Substitutions in a nanobody against Herbaspirillum FliT

Target, the flagellar protein FliT from Herbaspirillum: MNGDDVIAIYESISKLTDEMLAAARAADWELLATLESQCGKHIANLKNCEDNVSLTDAHRNRKVDIIKKILEDDRDIRNLTEPGLRKLSALIQSNQTEQKLLNTYGMGG

Starting binder, a 115-residue nanobody (VHH): QLQLVESGGGLVQAGGSMRLSCAASRNIRSYSMGWHRQAPGKQRELVAKIGFFSIDYADSVKGRFTISRDNTKNTVYLQMNSLKVEDTAVYYCAAGRAFFFFDYWGQGTQVTVSS

Predicted structure:
Amino acid sequence: MNGDDVIAIYESISKLTDEMLAAARAADWELLATLESQCGKHIANLKNCEDNVSLTDAHRNRKVDIIKKILEDDRDIRNLTEPGLRKLSALIQSNQTEQKLLNTYGMGG
Amino acid sequence: QLQLVESGGGLVQAGGSMRLSCAASRNIRSYSMGWHRQAPGKQRELVAKIGFFSIDYADSVKGRFTISRDNTKNTVYLQMNSLKVEDTAVYYCAAGRAFFFFDYWGQGTQVTVSS
């Protein structure tokens, strides 16, 4: 993995967070869950490999810009979804729906 | 600041079960919560996460481990079944307010799986 590969992973995460913001505006909770899981996989990949990669100054500047955008998307998504966030995360885990309603939304808040 | 305290670790035989608990010092409803582990000489890895919209597991633990939380007790659990020697590690509870970043970490609890 080289510096171009690291930046490409950050760009993929940013594209996913853009898609998450659009999904939040459309109230597409199933898509939000899928996109969150996909982001998590990219983050795990990045954390396993990034420490072994030297970045140029240009790559570091690009990485910072991408991270700022990711954090802005995170803020916007949370602002749009915060009232329903706890309820809907229980519902979108279909294999644990009843337990999640009891544990996450209907019973906890 | 949110404080996290893990408990429930110890020695268990392979094939056995163990439940870890993570007590939080305040309400955790607005946090993404996760369990990470670090075996000697290895990097810390995500084991399980309750995100804002999804629950995710590392491939090595799918079907064996279950993450859950009880918001009324401000507690997160990791139920670990069918334990293997390779599950031996220090397990850390973590919490974050951003989708991808964990800002708060517990001190860890040792889990040792003997053959």
């Amino acid at each position: 993995m080289n510096g171009d590969d690291v930046i490409a992973i950050y760009e993929s995460i940013s594209k996913l967070t853009d898609e998450m913001l659009a999904a939040a505006r459309a109230a597409d909770w199933e898509l939000l869950a899928t996109l969150e899981s996909q982001c998590g996989k990219h983050i795990a990949n990045l954390k396993n490999c990034e420490d072994n990669v030297s970045l140029t100054d240009a790559h570091r500047n690009r990485k910072v810009d991408i991270i700022k955008k990711i954090l802005e998307d995170d803020r916007d998504i949370r602002n749009l979804t915060e009232p329903g966030l706890r309820k809907l995360s229980a519902l979108i885990q279909s294999n644990q729906t009843e337990q999640k309603l009891l544990n996450t939304y209907g019973m906890g808040g | 600041q949110l404080q996290l305290v893990e408990s429930g670790g110890g020695l268990v035989q392979a094939g056995g079960s163990m439940r870890l608990s993570c007590a939080a010092s305040r309400n955790i409803r607005s946090y993404s919560m996760g369990w990470h582990r670090q075996a000697p000489g290895k990097q810390r890895e995500l084991v399980a996460k309750i995100g804002f919209f999804s629950i995710d597991y590392a491939d090595s633990v799918k079907g064996r481990f279950t993450i859950s939380r009880d918001n009324t007790k401000n507690t997160v659990y990791l139920q670990m079944n069918s334990l293997k020697v390779e599950d031996t590690a220090v397990y850390y509870c973590a919490a974050g307010r951003a989708f991808f970043f964990f800002d708060y970490w517990g001190q860890g609890t040792q889990v040792t799986v003997s053959s």

The site lies on the helices of FliT. In the binder's CDR2 loop, Phe53 rests on a largely nonpolar patch that includes target Met20, Leu32, Ala33 and Ile77, while binder Ser54, Asp56 and the loop backbone supply hydrogen bonds to target Glu36 and Ser37. From CDR3, Phe99 lies against target Met20, Asp74, Ile77 and Arg78, and Phe100 against target Thr17, Cys39, Ile43 and Ile70. Numbering runs sequentially along each chain and follows no antibody scheme.

All structures and binding outcomes here are computed predictions, not measurements. Each variant is built on and compared with the parent sequence, meaning the best design so far.

Variant 1. Arg97Asp with Phe99Leu strengthens predicted binding to the target. Asp97 keeps the backbone hydrogen bond to target Arg78, and Leu99 keeps target Met20, Asp74 and Ile77 but gives up Arg78. The pose shifts, and binder Phe100 loses target Ile70. Removing a positive charge near Arg78 may help, but the effects of the two substitutions cannot be separated. Both are carried forward.

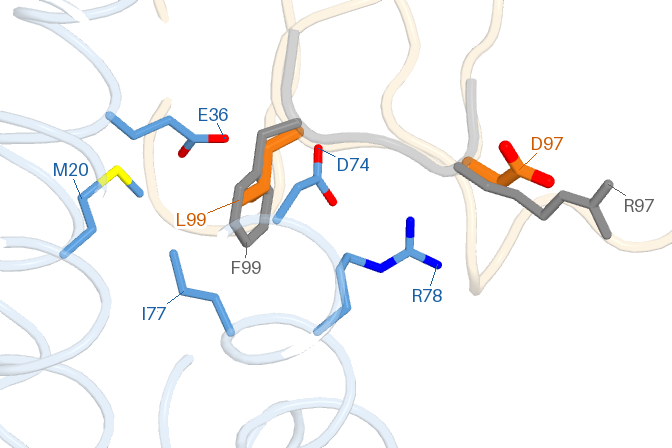
Arg97Asp and Phe99Leu beside target Met20, Asp74, Ile77 and Arg78, with old side chains gray, new ones orange and target residues blue. Throughout, dashed lines are the polar contacts of just the one model drawn; some don't hold up in repeat predictions, and the text doesn't count them.

Variant 2. Against the target, the Phe53His and Ala98Ile variant is predicted to perform far worse than the parent sequence. Phe53 covers target Met20, Leu32, Ala33, Glu36, Ile77 and Thr81 in the parent, whereas Ala98 only grazes target Asp74 and Arg78. The variant has no reliable placement. A polar ring on the nonpolar patch, added bulk at 98, or both could be responsible.

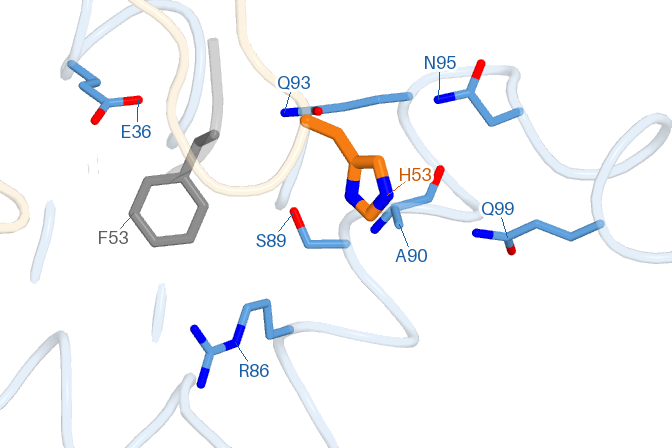
Phe53His laid onto the parent's pose, with target residues including Glu36, Arg86 and Ser89.

Variant 3. Assessed Ser54Gly; the modelled binder underperforms the parent sequence. Ser54 touches target Ala33 and hydrogen-bonds to target Glu36 and Ser37. Glycine holds no lasting contact, and the binder sits differently. Losing the hydroxyl and loosening the backbone probably unsettle this polar anchor, and serine stays.

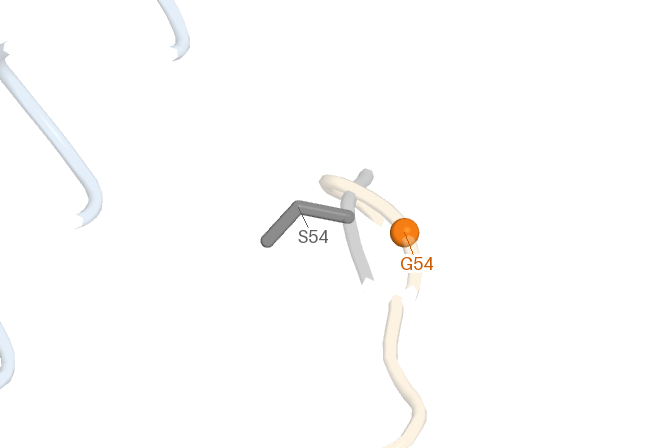
Ser54Gly, with the parent binder laid onto the variant's pose.

Variant 4. Phe53Ile greatly weakens predicted binding. The parent's ring spans the patch from target Leu32 to Ile77, but with isoleucine no dependable complex emerges. Hydrophobicity alone appears insufficient here, since a shorter, branched side chain cannot offer the broad, flat face of phenylalanine.

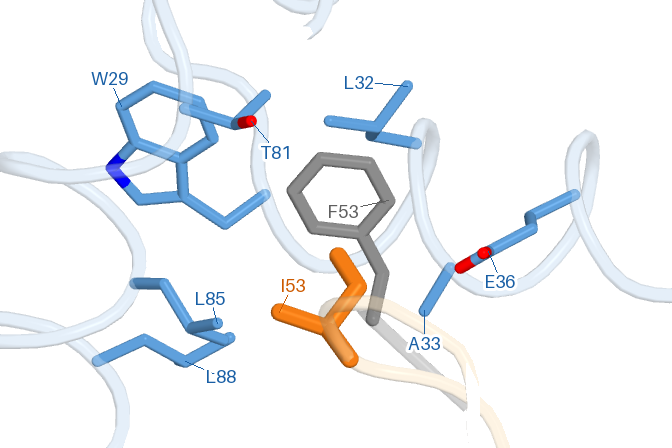
Phe53Ile among target residues including Trp29, Leu32, Ala33, Glu36 and Thr81.

Variant 5. The Phe53Tyr and Ser54Arg variant is computed to perform far worse than the parent sequence. Its position on the target is uncertain, so its contacts cannot be read. Tyrosine would bring a hydroxyl to the nonpolar patch, and arginine would put a long chain where serine bonds closely to target Glu36 and Ser37. Either could account for the loss.

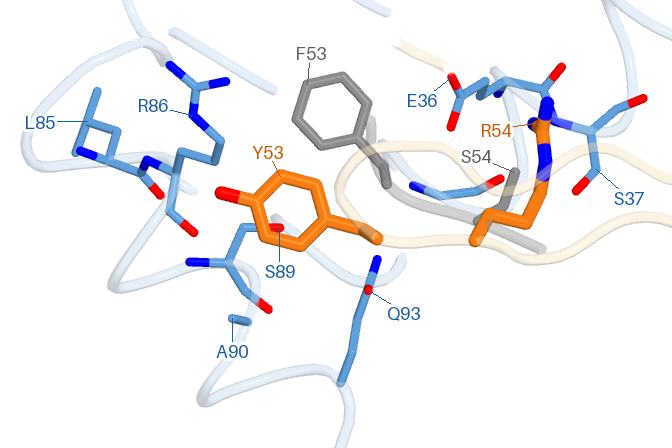
Phe53Tyr and Ser54Arg laid onto the parent's pose, with target residues including Ala33, Glu36 and Ser37.

Variant 6. Assessed Phe53Glu; the binder is predicted to underperform the parent sequence by a wide margin. The aromatic surface that meets target Met20, Leu32 and Ile77 is gone, and the model settles on no clear binding mode. A carboxylate is likely costly to bury among these residues, especially beside the like charge of target Glu36.

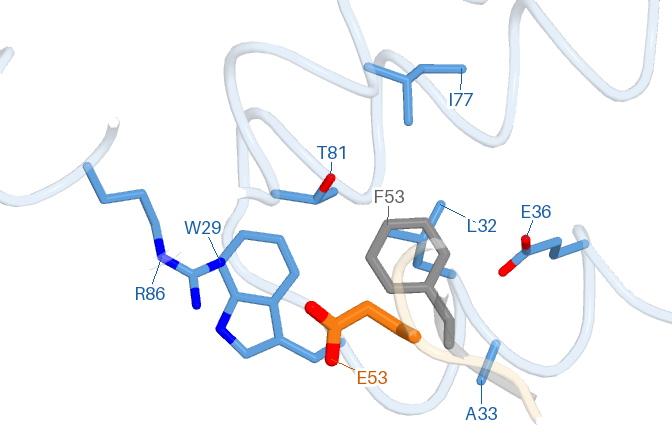
Phe53Glu near target Leu32, Ala33, Glu36, Ile77 and Thr81.

Variant 7. Gly51His sharply weakens modelled binding. Gly51 makes only marginal contact with target Glu36, yet the histidine variant cannot be placed with any certainty. Glycine may matter for the room it leaves, or for a backbone shape that lets binder residues 52 to 54 hydrogen-bond to that glutamate.

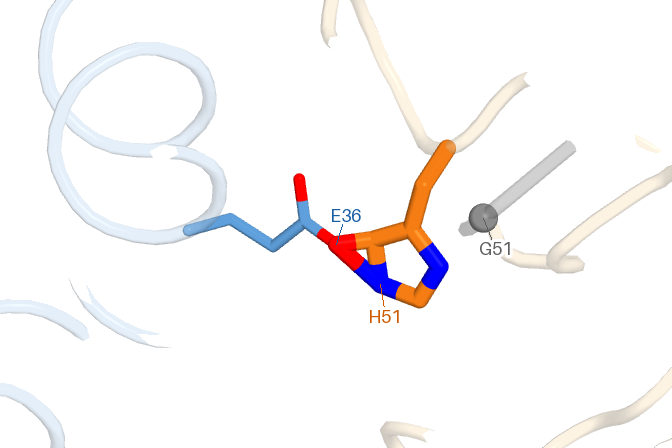
Gly51His next to target Glu36.

Variant 8. Against the target, the Phe53Thr variant is expected to perform far worse than the parent sequence. No trustworthy pose results. Threonine is small, branched and partly polar, and probably cannot cover target Met20, Leu32 and Ile77 as the ring does. Together with isoleucine and glutamate, it suggests that this patch needs both size and a flat nonpolar surface. Phe53 stays.

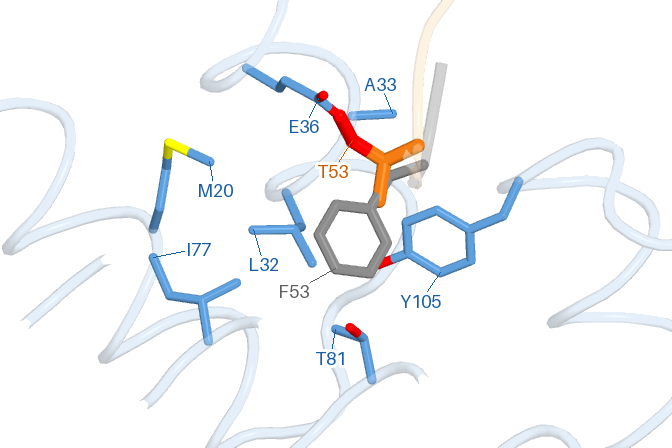
Phe53Thr with target Met20, Leu32, Ala33, Glu36, Ile77 and Thr81.

Variant 9. Assessed Leu99Met; the modelled binder outperforms the parent sequence. Methionine meets the same target residues as leucine, Met20, Asp74 and Ile77, though the backbone hydrogen bond to Asp74 drops out. As the pose shifts, binder framework residue Gln43 gains a hydrogen bond to the backbone of target Asn48, and binder Asp97 contacts and hydrogen-bonds to target Thr97. The flexible, unbranched side chain may let the whole binder settle more favorably. Met99 is carried forward.

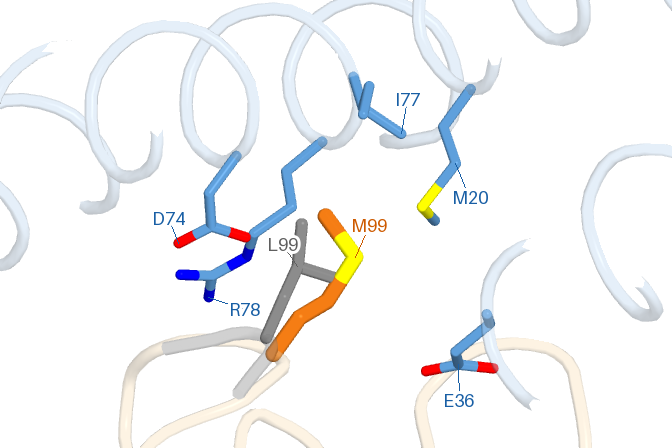
Leu99Met with the parent binder laid onto the variant's pose, near target Met20, Asp74, Ile77 and Arg78.

Variant 10. Ala98Gly strengthens predicted binding to the target. Neither residue does more than brush FliT, and the main changes are in the neighbors. Binder Met99 adds target Glu36 and Arg78, and binder Phe100 regains target Ile70, while binder Asp97 loses its bonds to target Arg78 and Thr97. Glycine plausibly frees the loop to seat its hydrophobic side chains more fully. This variant becomes the parent sequence.

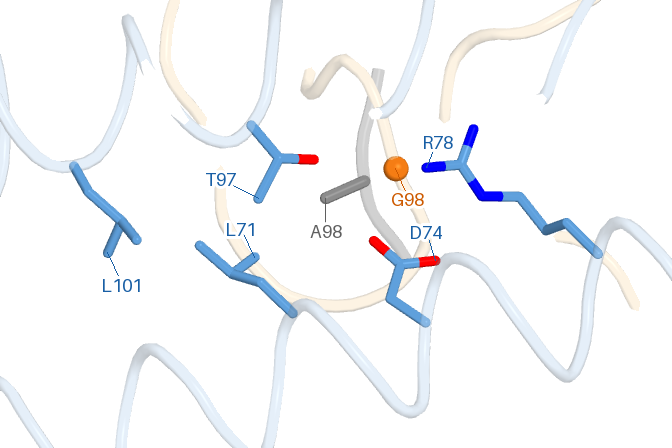
Ala98Gly with target Leu71, Asp74, Arg78, Thr97 and Leu101.

Variant 11. The Phe100Pro variant is predicted to perform far worse than the parent sequence. Phe100 lies against target Thr17, Met20, Cys39, Ile43, Ile70 and Asp74, and with proline the bound arrangement is left unresolved. Proline both removes the aromatic ring and restricts the backbone, so lost packing and a distorted CDR3 may each contribute.

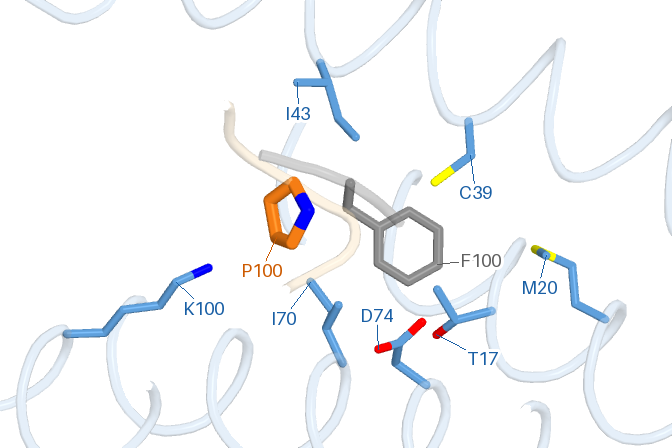
Phe100Pro among target Thr17, Met20, Cys39, Ile43, Ile70 and Asp74.

Variant 12. Assessed Phe100Leu; in the prediction, the binder underperforms the parent sequence. Leucine retains only target Cys39 and Ile43. Binder Met99 also loses target Glu36 and Arg78, and binder Leu46 loses target Ala44, although binder Phe53 and Asp97 pick up target Met20 and Arg78, respectively. Leucine seems to have suitable chemistry but too little reach for this pocket. Phe100 stays.

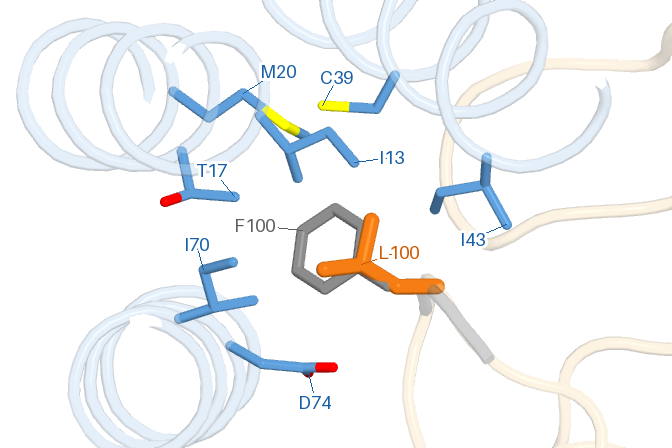
Phe100Leu with target residues including Thr17, Met20, Cys39, Ile43 and Ile70.

Variant 13. Met99Leu leaves predicted binding about unchanged. Leucine keeps target Asp74, Ile77 and Arg78 and the backbone bond to Asp74, but loses target Met20 and Glu36. Binder Leu46 leaves target Ala44, while binder Phe53 gains target Met20 and Trp29, which may compensate. The advantage of methionine in variant 9 thus seems to depend on the surrounding loop, which now has Gly98. The parent retains Met99.

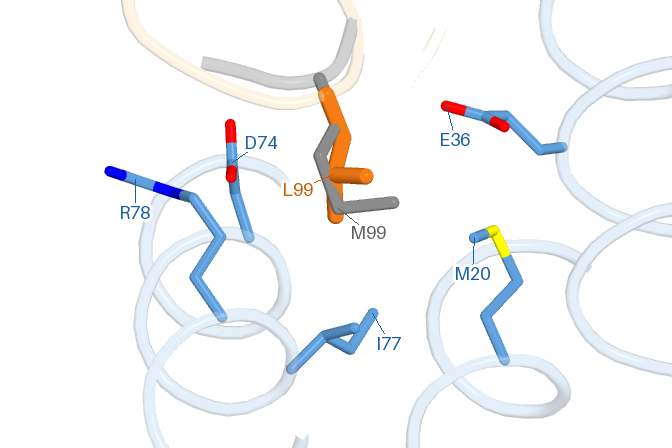
Met99Leu beside target Met20, Glu36, Asp74, Ile77 and Arg78.

Variant 14. Against the target, the Asp56Arg and Asp97Pro variant is computed to perform worse than the parent sequence. Arg56 still touches target Ser37 but trades the hydrogen bond there for one to the backbone of target Gly40. Pro97, like Asp97, hardly meets the target. The framework contacts with target Asn48 and Ala44 disappear, as does that of binder Met99 with target Glu36. The long cationic side chain or the stiffer loop could be the cause, and neither substitution is kept.

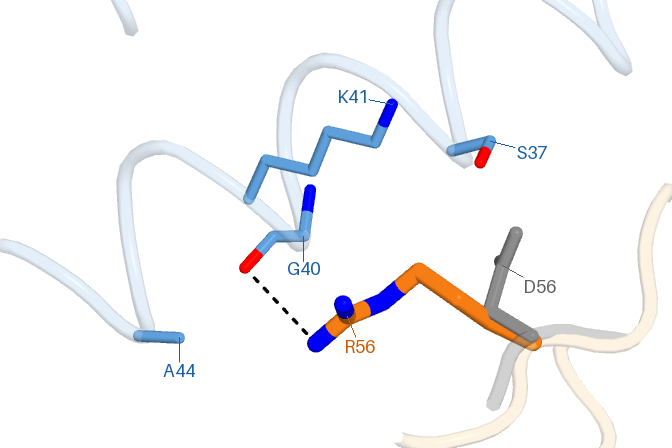
Asp56Arg near target Ser37, Gly40, Lys41 and Ala44.

Variant 15. Assessed Ser54Gly again, now alongside Gly98 and Met99; the modelled binder falls far short of the parent sequence. As in variant 3, position 54 loses its hold on target Ala33, Glu36 and Ser37, and the binder adopts another pose. The revised CDR3 apparently cannot make up for the loss of this CDR2 anchor.

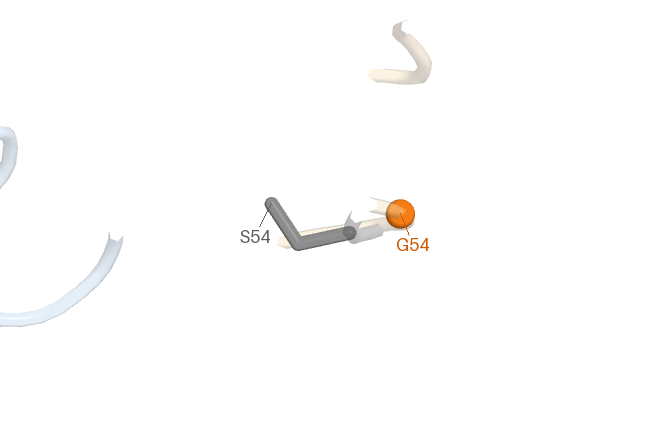
Ser54Gly, with the current parent binder laid onto the variant's pose.

Variant 16. Asp56Thr leaves modelled binding essentially unchanged. Threonine preserves the hydrogen bond to target Ser37, while its packing moves from that serine to target Lys41. A short hydrogen-bonding side chain appears sufficient here, with or without a negative charge. The parent keeps Asp56.

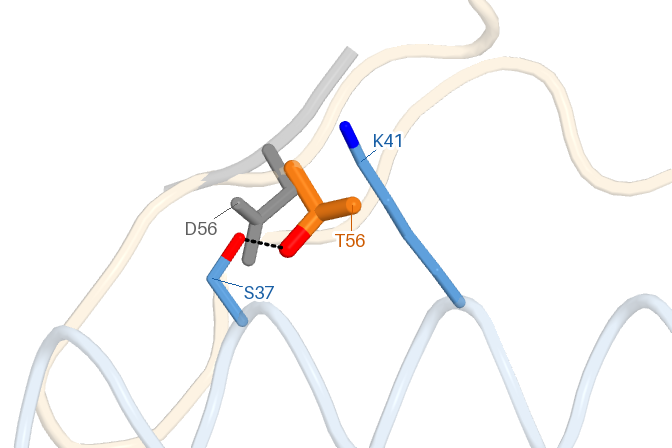
Asp56Thr beside target Ser37 and Lys41.

Variant 17. The Gly98Thr and Met99Leu variant is predicted to perform worse than the parent sequence. Thr98 now presses against target Asp74, and Leu99 lacks methionine's contacts with target Met20, Glu36 and Arg78. Binder Phe101 loses target Ile43 and binder Leu46 loses target Ala44, while binder Phe53 gains target Met20 and Trp29. Because Met99Leu alone is about neutral, threonine is the likelier cause, at least in this pairing, perhaps by crowding or stiffening the loop. Neither substitution is kept.

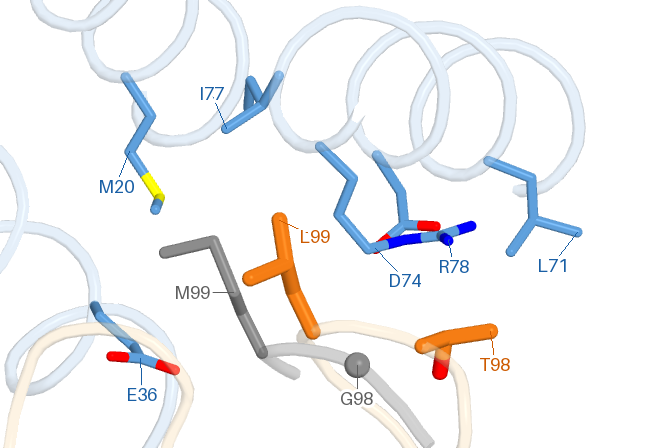
Gly98Thr and Met99Leu with target residues including Met20, Asp74, Ile77 and Arg78.

Variant 18. Met99Ala weakens predicted binding to the target. The backbone hydrogen bond to target Asp74 survives, but the packing against target Met20, Glu36, Asp74, Ile77 and Arg78 is lost, and binder Ser54 comes away from target Ala33. A methyl group is probably too small for a space that methionine or leucine can occupy. Met99 stays.

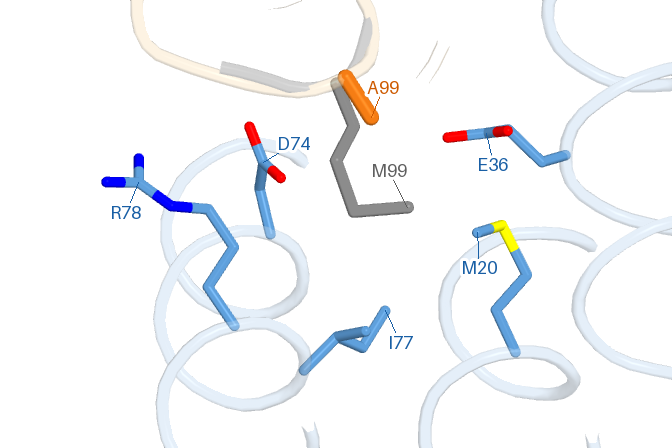
Met99Ala beside target Met20, Glu36, Asp74, Ile77 and Arg78.

The best design overall is variant 10, which differs from the start by Arg97Asp, Ala98Gly and Phe99Met. It is predicted to bind far better than the starting binder, and its modelled interface is well defined.

Final sequence: QLQLVESGGGLVQAGGSMRLSCAASRNIRSYSMGWHRQAPGKQRELVAKIGFFSIDYADSVKGRFTISRDNTKNTVYLQMNSLKVEDTAVYYCAAGDGMFFFDYWGQGTQVTVSS

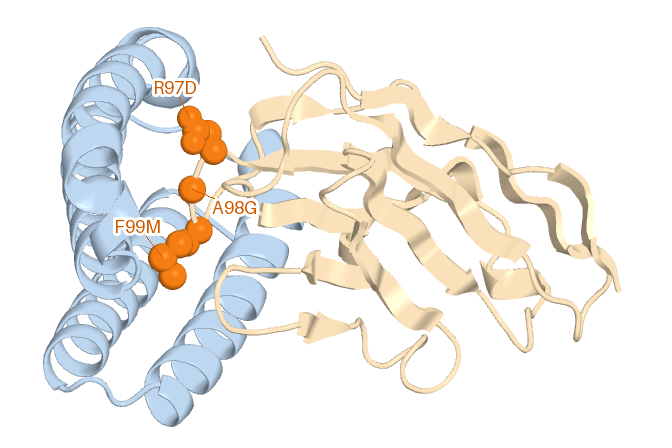
The final complex, with the target pale blue, the binder pale orange and the side chains that differ from the start as orange spheres.

Against FliT, the predictions favor hydrophobic packing from both loops around a compact polar anchor. In CDR2, they favor phenylalanine at binder position 53, over target Leu32, Ala33, Ile77 and Thr81, with glycine at 51 and a serine at 54 that hydrogen-bonds to target Glu36 and Ser37. Binder position 56 accepts aspartate or threonine, both of which bond to Ser37.

In CDR3, they favor phenylalanine at 100 for the pocket around target Cys39, Ile43 and Ile70, methionine or leucine at 99 against target Asp74 and Ile77, and glycine at 98. Binder Asp97 is part of the best design but is never tested alone. Binder Phe52, Phe101, Gln43 and Leu46 also contact the target, though no variant probes their preferences.

The changes predicted to be worth avoiding are smaller or more polar replacements for binder Phe53, leucine or proline at 100, loss of the Ser54 side chain, and truncation of 99 to alanine. Added bulk at 51 or 98 is also disfavored, even though glycine at either position makes almost no contact with the target.